The target, a ketosteroid isomerase-related protein from Actinomycetes: MNREHLSPRELAETFFEALEKRDIALIEPHLTNDVVEIIPFSNTGTTEPFYTFTGKAQVMGYLDTIVTNFSRVVLNNKRYTVADGETSVFVQAEGDLVQAGTGAPYLNTYVFKFEIRNGQIAHIDEYANKIAYSLLAGLPIGLR

The starting design, a 63-residue minibinder: SKLEEMMEKLREELEEFLEELEEEYEEFMEEFGDGGSDEDIEDFMDKVVYLVTRLFMRLFPPF

In silico complex, binder last:
């Protein structure tokens, strides 16, 4: 009996499958216990990350909010780039989401960077247009 | 009013959070009281961290 690792691309595909099917349990076994997810760009223009989630429990709690806050999660036109000796995956995509409760459409452009360790995701960077996010959320646009 | 809507959202999320936390606490107390271990404590704390993270991100989502 062999344990087969998913490829870096397959791990990224599973991450998006979990979000798009709104079933985050699909990705949980593929995250390291010490996984980190960072949202580097803020809507305030500071250099500090918007959010950092440390550990599988925090990351899973955050992913739960994505699927509960949006009744539709779709990422279109995914373009995968495997790099760094197959330990990194970049994914460019266009988000086509619907806000739960209001039915408001939410369009965005995303870049995700996944770092892989021992066949699991150990780090996720999530980049998005924070002007688009701020407009959906009714937040002030913090460009000074 | 906008304030009333915001407070109702907060109340609903807190009520759900507290209900789920109580369920996890009861399960923890059953397992821990029947000869539990440090691993049972760690598992409970992981569930608490999950619920707290979800609560805050439902109120202040970044996605």
């Amino acid at each position: 009996m062999n344990r087969e690792h998913l490829s870096p691309r397959e791990l990224a595909e599973t991450f998006f499958e979990a979000l798009e099917k709104r079933d985050i349990a699909l990705i949980e076994p593929h995250l390291t216990n010490d996984v980190v997810e960072i949202i580097p760009f803020s809507n305030t223009g500071t250099t500090e990350p918007f959010y950092t989630f440390t550990g599988k429990a925090q990351v899973m709690g955050y992913l739960d909010t994505i699927v509960t806050n949006f009744s539709r999660v779709v990422l279109n036109n995914k373009r995968y780039t495997v790099a760094d000796g197959e330990t990194s995956v970049f994914v460019q995509a266009e988000g086509d989401l619907v806000q739960a409760g209001t039915g408001a459409p939410y369009l965005n452009t995303y870049v995700f960077k996944f770092e892989i360790r021992n066949g699991q995701i150990a780090h996720i960077d999530e980049y998005a247009n924070k002007i688009a996010y701020s407009l959906l959320a009714g937040l002030p646009i913090g460009l000074r | 009013s906008k304030l009333e809507e915001m407070m109702e959202k907060l109340r609903e999320e807190l009520e759900e959070f507290l209900e789920e936390l109580e369920e996890e606490y009861e399960e923890f107390m059953e397992e821990f009281g029947d000869g539990g271990s440090d691993e049972d404590i760690e598992d409970f704390m992981d569930k608490v961290v999950y619920l707290v993270t979800r609560l805050f991100m439902r109120l202040f989502p970044p996605f």

The binder's second helix lies along a target helix bearing Ala57, Gly61, Asp64 and Thr65, next to the target's strand residues Tyr51 and Phe53. Here binder Tyr50, Arg54 and Arg58 converge on target Asp64. The binder ends in a short loop, whose terminal Phe63 sits among target Ile66, Phe70, Leu97, Tyr110, Phe112 and Glu126.

All structures and outcomes are computed rather than measured, with each substitution judged by its predicted interface. Every mutant is made from, and compared with, the best design so far.

## Mutant 1

V49E+R54S+P62W ranks lower than the starting design. Originally, binder Val49 contacts target Ala57 and Gln58, Arg54 forms a salt bridge with target Asp64, and Pro62 nestles against target Ile39, Phe50, Tyr51 and Tyr62. The mutant cannot be placed reliably, so lost charge pairing and crowding by tryptophan are only possible explanations.

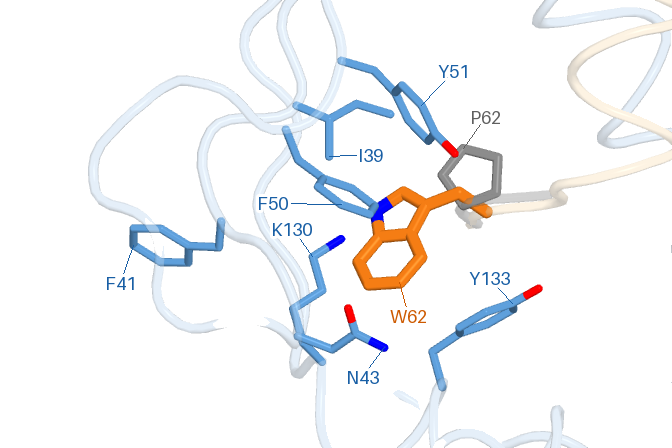
P62W is shown with the old side chain in gray, the new in orange, and target residues including Ile39, Phe50 and Tyr51 in blue. The close-ups each come from a single predicted structure, whose polar contacts are dashed; a bond that most other predictions lack is treated as absent in the text.

## Mutant 2

The predicted effect of R54H+P62F+F63V is negative, and the binder's position becomes uncertain. Valine probably cannot fill the largely hydrophobic pocket occupied by binder Phe63, although replacing the charged Arg54 or the compact Pro62 could also contribute.

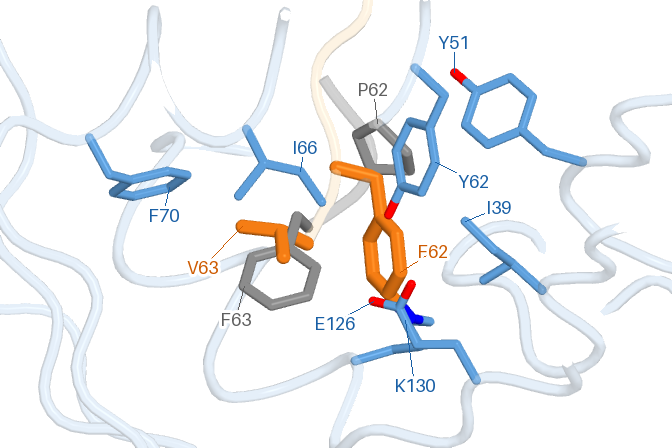
F63V and P62F appear with target Tyr51, Tyr62, Ile66 and Phe70.

## Mutant 3

E5K leaves the ranking about the same and is not kept. Neither glutamate nor lysine makes steady contact with the target from this position in the binder's first helix, which may be why the charge reversal is tolerated.

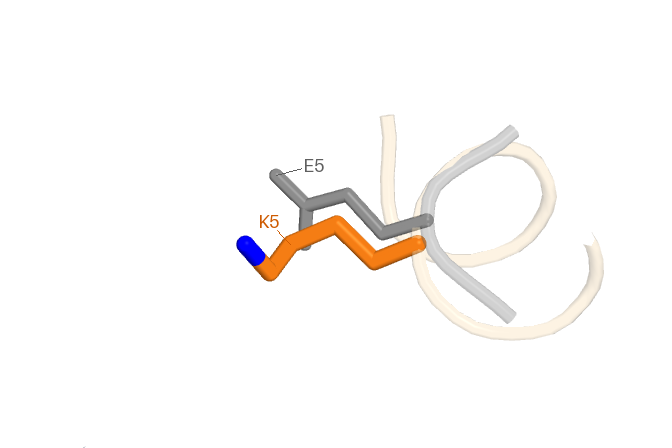
E5K is shown with no target residue near enough to draw.

## Mutant 4

D46L+Y50S is expected to reduce affinity. Binder Asp46 only grazes target Ala57, whereas Tyr50 covers target Met60 and Gly61 and hydrogen bonds to Asp64. No dependable arrangement emerges for the mutant, but serine seems too small to replace the ring.

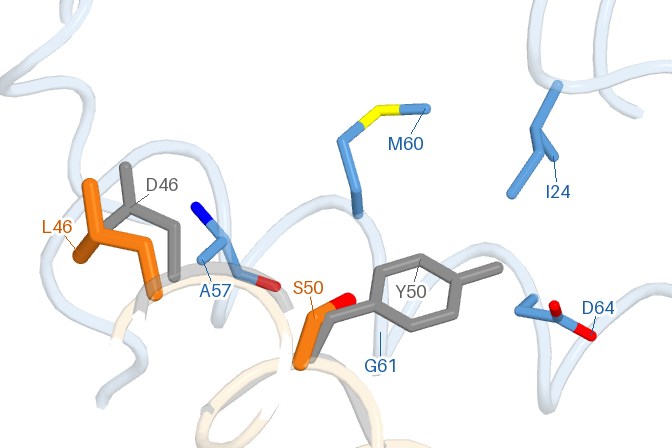
Y50S and D46L are laid onto the earlier design's pose, beside target Ala57, Met60, Gly61 and Asp64.

## Mutant 5

With Y50M alone, the modelled interface deteriorates sharply and the binder has no clear placement. Target Gly61, lacking a side chain, leaves a flat patch suited to a ring. Methionine is hydrophobic, but presumably replaces neither tyrosine's flat face nor its hydrogen bond to target Asp64.

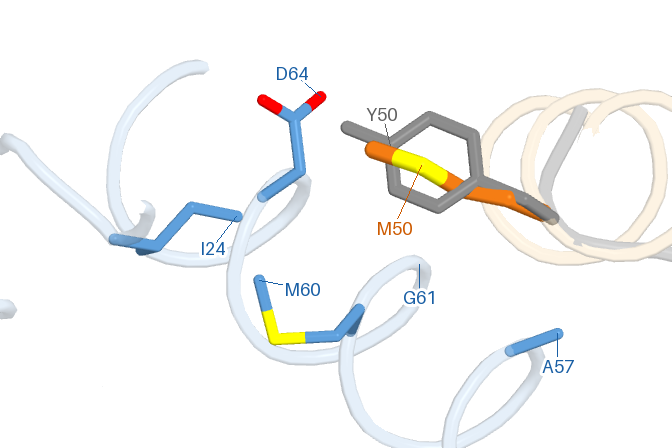
Y50M is drawn with target Met60, Gly61 and Asp64.

## Mutant 6

D46A+Y50A+F60H is expected to be a weaker binder, and its contacts cannot be assigned with confidence. Loss of binder Tyr50 is a plausible cause, given Y50M. The substitutions at Asp46 and at Phe60, which has a backbone hydrogen bond to target Tyr51, cannot be separated from it.

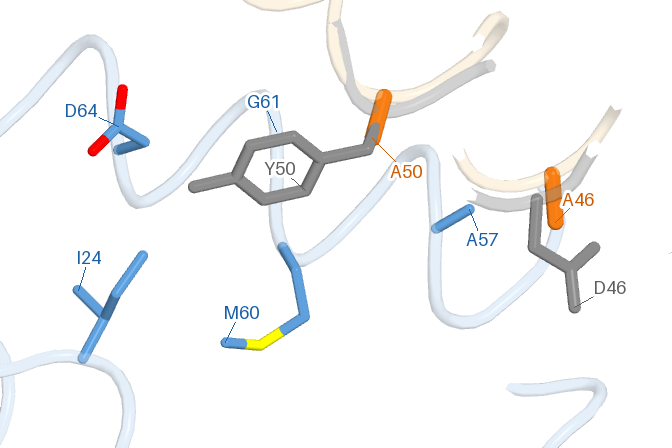
Y50A and D46A appear beside target Ala57, Gly61 and Asp64.

## Mutant 7

The predicted effect of F60L is neutral, and the starting design is retained. The backbone hydrogen bond to target Tyr51 disappears, leucine brushes target Tyr133, and binder Pro61 gains contact with target Asn69. This loop position does not appear to need an aromatic ring.

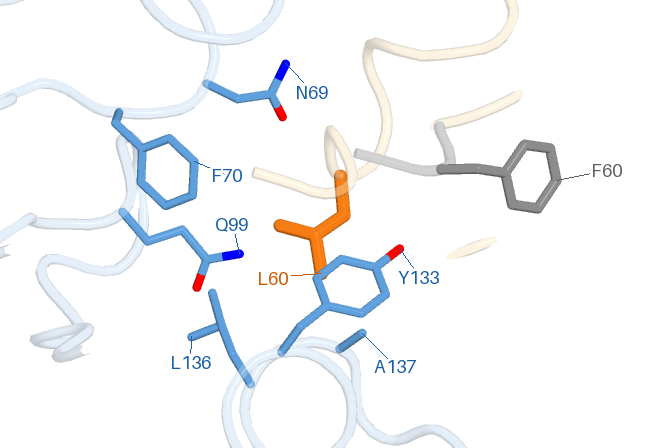
F60L is shown with the old binder laid onto the new pose, near target Asn69, Tyr133 and Ala137.

## Mutant 8

R54N+M57N ranks far lower, with no trustworthy binding geometry. Binder Met57 originally lies against target Tyr51, Phe53, Tyr62 and Thr65, a mostly aromatic surface that probably suits polar asparagine poorly. The salt bridge from binder Arg54 is removed at the same time.

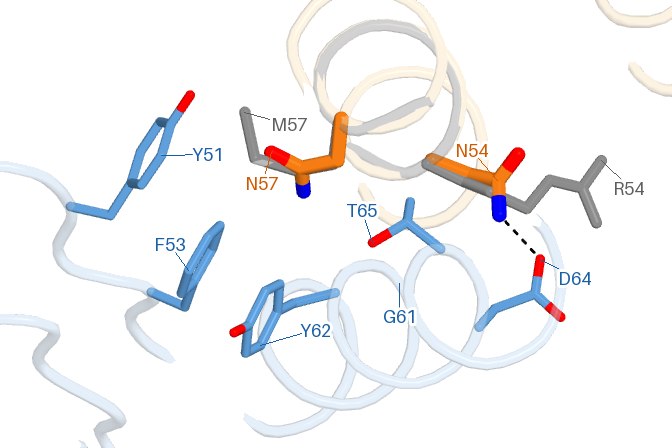
M57N and R54N are drawn with target Tyr51, Phe53, Tyr62 and Asp64.

## Mutant 9

For Y50I+R54M+F60L, the predicted effect is negative. The new contacts are uncertain, but F60L is neutral alone, so suspicion falls on binder positions 50 and 54. Their new hydrophobic side chains cannot supply the hydrogen bond or salt bridge to target Asp64.

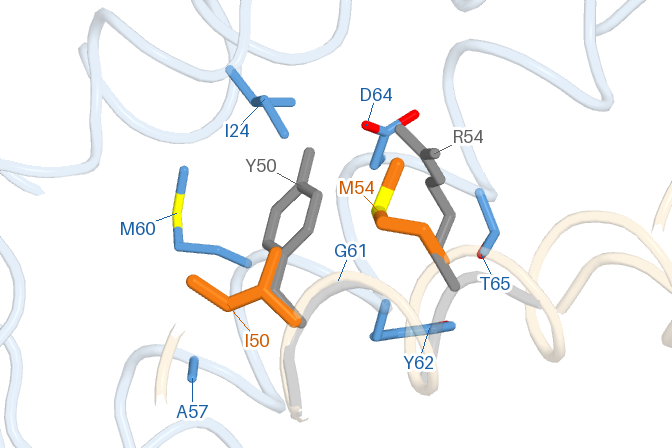
R54M and Y50I are overlaid on the earlier design's pose, with target Gly61, Asp64 and Thr65.

## Mutant 10

Y50L is expected to reduce affinity and leaves the binder without a reliable orientation. Like methionine, leucine lacks the ring and hydroxyl that meet target Gly61 and Asp64, suggesting that hydrophobicity alone is insufficient here.

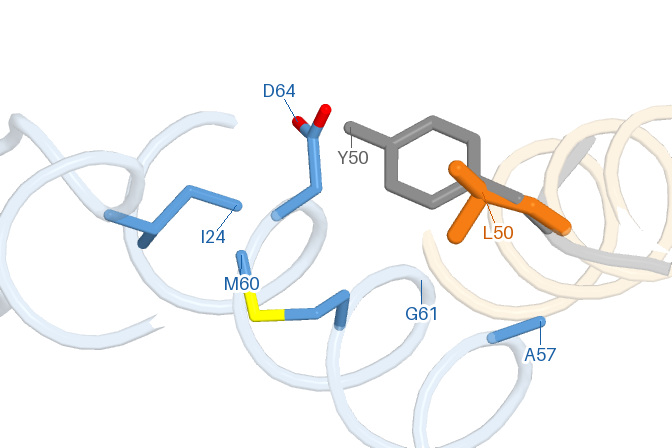
Y50L is laid onto the earlier design's pose, next to target Met60, Gly61 and Asp64.

## Mutant 11

The modelled interface deteriorates greatly with T53L+P61R. Binder Thr53 fits against target Phe53, Gln58 and Gly61, where leucine may be too bulky. Binder Pro61 has a backbone hydrogen bond to target Tyr133 and may stiffen the loop. The mutant's structure is too uncertain to distinguish these explanations.

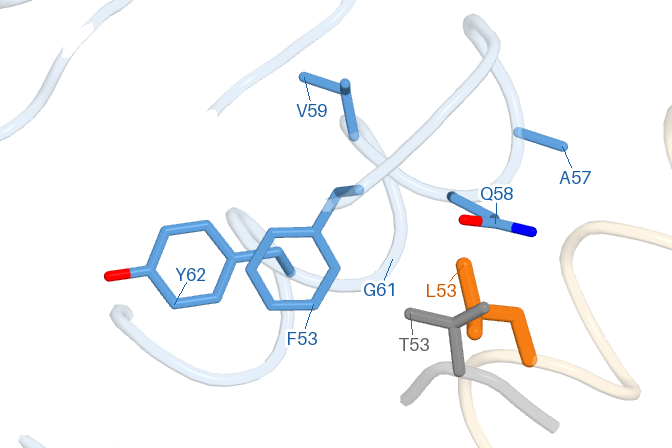
T53L is shown among target Phe53, Gln58 and Gly61.

## Mutant 12

T53E+P62L+F63L ranks lower and yields no convincing complex. It puts a charge at the close-fitting binder position 53, removes a proline from the loop and takes the terminal ring out of its pocket. Any of these could be responsible.

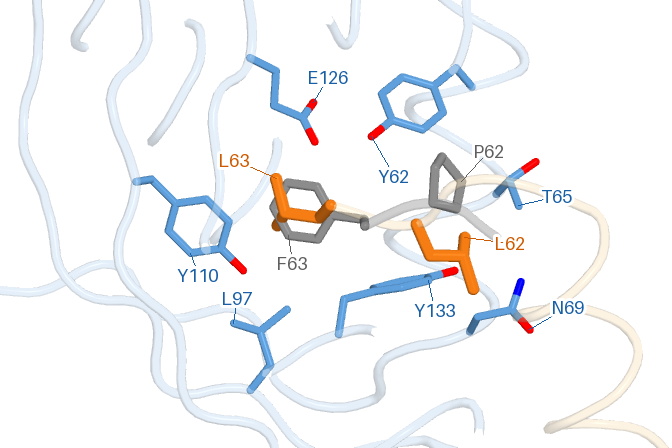
F63L and P62L appear with target Tyr62, Leu97, Tyr110 and Tyr133.

## Mutant 13

R54W is expected to give a weaker binder. Arginine stretches across target Gly61 and Thr65 while pairing with Asp64. Where tryptophan would sit is unclear, but a rigid, uncharged ring is unlikely to do the same.

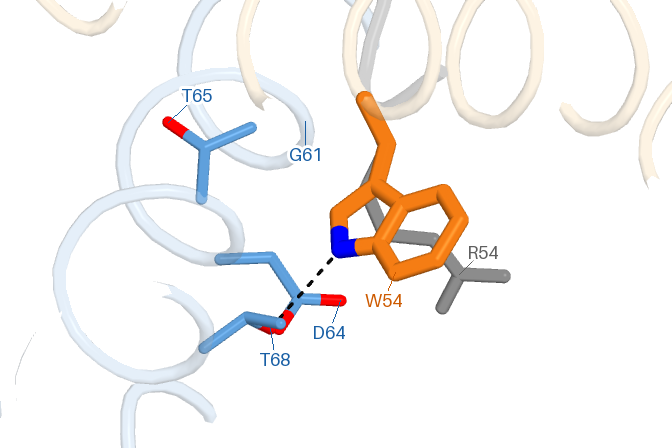
R54W is drawn beside target Gly61, Asp64 and Thr65.

## Mutant 14

R58A is expected to enhance affinity and becomes the best design so far. Binder Arg58 gives up its salt bridge to target Asp64 and its contacts with Thr65 and Thr68, while Ala58 makes a backbone hydrogen bond to target Asn69. Binder Phe60 now rests against target Tyr133 and Ala137, and its backbone bond moves from target Tyr51 to Tyr133, replacing that of binder Pro61. The smaller side chain may let the helix end and loop settle more comfortably.

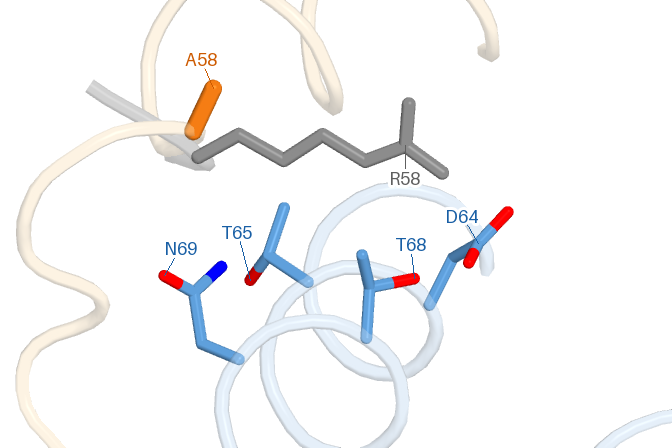
R58A is shown with target Asp64, Thr65, Thr68 and Asn69.

## Mutant 15

With M57V+P62T the modelled interface improves, and both substitutions are carried forward. Binder Val57 preserves methionine's contacts with target Tyr51, Phe53 and Thr65. Binder Thr62 stays against target Ile39, Phe50 and Tyr51, with a hydrogen bond to Lys130 in place of proline's backbone bond, and a backbone bond to target Tyr62.

Elsewhere, binder Phe56 gains contact with target Tyr51, the Phe60 backbone bond returns to that residue, and Ala58 loses its bond to target Asn69. Compact side chains that preserve packing while adding a hydroxyl may suit this region, but neither substitution can be credited alone.

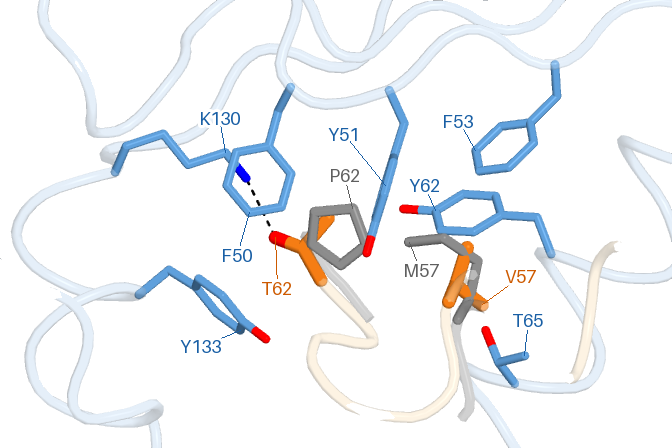
P62T and M57V appear with target Phe50, Tyr51, Phe53 and Lys130.

## Mutant 16

The predicted effect of P61T+F63V is strongly negative. Beforehand, binder Pro61 touches target Asn69, and Phe63 reaches target residues including Leu19, Ile66, Leu97 and Phe112. An underfilled pocket and a looser loop are both plausible, although the mutant cannot be positioned with confidence.

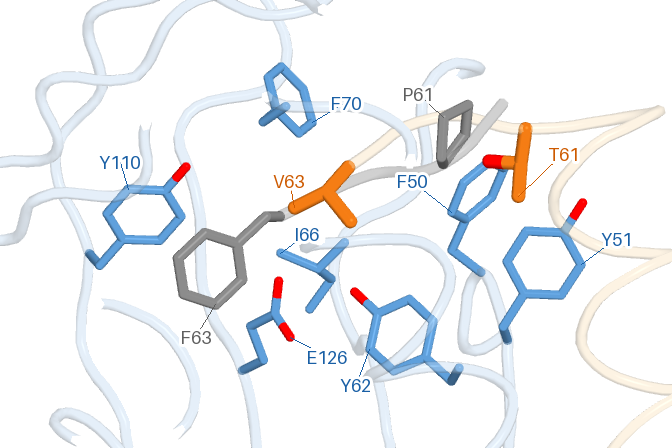
F63V and P61T are drawn with target Tyr51, Ile66, Phe70 and Tyr110.

## Mutant 17

M6F+S37T+V49A ranks higher and becomes the best design so far. Binder positions 6 and 37 have no steady target contact before or after, and Ala49 only skims target Ala57 and Gln58, where valine was in firmer contact. Binder Val57 gains target Tyr62, Phe63 exchanges target Leu19 for Phe70, and Pro61 leaves target Asn69. These shifts do not clearly explain the gain or identify its source.

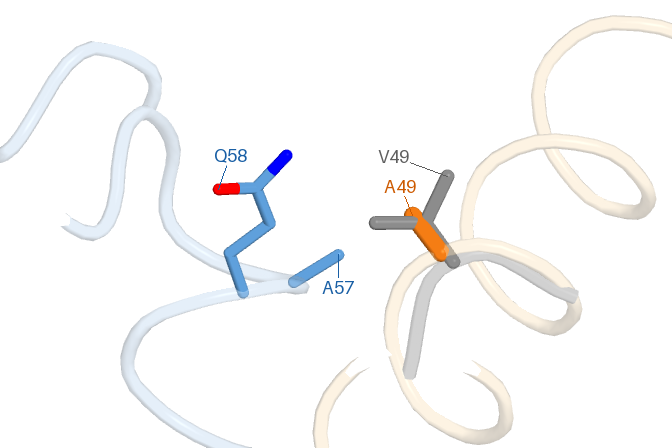
V49A is shown opposite target Ala57 and Gln58.

## Mutant 18

The modelled interface deteriorates with R54H. Histidine still touches target Asp64 and Thr65 but loses the salt bridge and the contact with Gly61. Its shorter reach and mostly neutral state probably outweigh a new contact between binder Thr53 and target Tyr62.

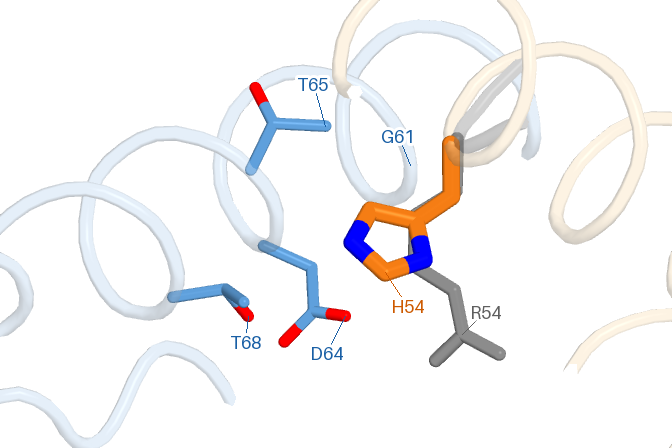
R54H appears beside target Gly61, Asp64 and Thr65.

## Mutant 19

A49Y+R54K+F63L is expected to be a much weaker binder. Binder Tyr49 remains peripheral and Lys54 keeps arginine's contacts, including the salt bridge, but Leu63 no longer reaches target Leu97 and Phe112. Binder Thr53 and Thr62 gain contact with target Tyr62. Poorer filling of the pocket is the likeliest cause, though F63L is not tested alone.

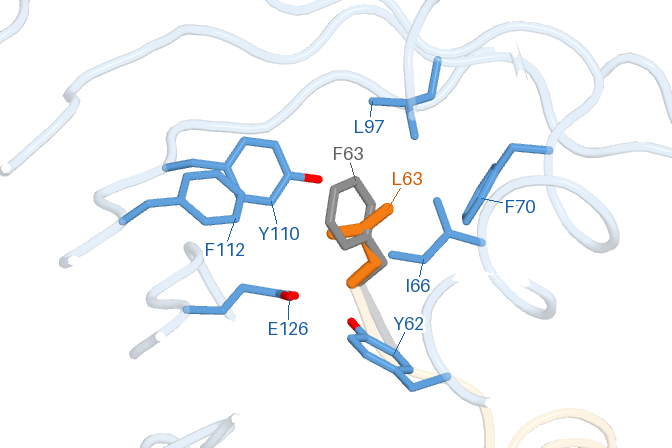
F63L is drawn among target Ile66, Phe70, Leu97, Tyr110 and Phe112.

## The resulting design

The best design overall is mutant 17, which carries M6F+S37T+V49A+M57V+R58A+P62T. It ranks far higher than the starting design, and its interface is predicted with confidence.

Its sequence is: SKLEEFMEKLREELEEFLEELEEEYEEFMEEFGDGGTDEDIEDFMDKVAYLVTRLFVALFPTF

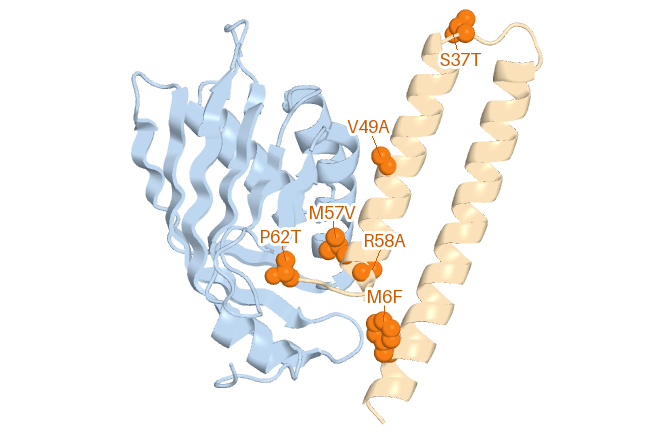
The final complex shows the target in pale blue, the binder in pale orange, and side chains that differ from the start as orange spheres.

The predictions favor a binder that holds the target helix around Gly61 and Asp64 while reaching into the neighboring hydrophobic pocket. On the binder's helix, this means tyrosine at position 50, offering a flat ring and a hydrogen bond, and a long, positively charged side chain at 54, as in arginine. Every single substitution tried at either position ranks lower. Binder position 57 suits a hydrophobic residue, valine or methionine, against the target's aromatic Tyr51, Phe53 and Tyr62. Alanine is preferred to arginine at 58, so an apparent salt bridge is not always worth keeping.

The remaining preferences rest on combined substitutions and are less certain. They favor binder Phe63 to fill the pocket, a compact residue such as threonine at 62 to meet target Lys130, and retention of binder Thr53 and Pro61. The predictions argue against aliphatic or small replacements for Tyr50, loss of the charge at 54, a polar residue at 57, bulky residues at 53 or 62, and a smaller side chain at 63.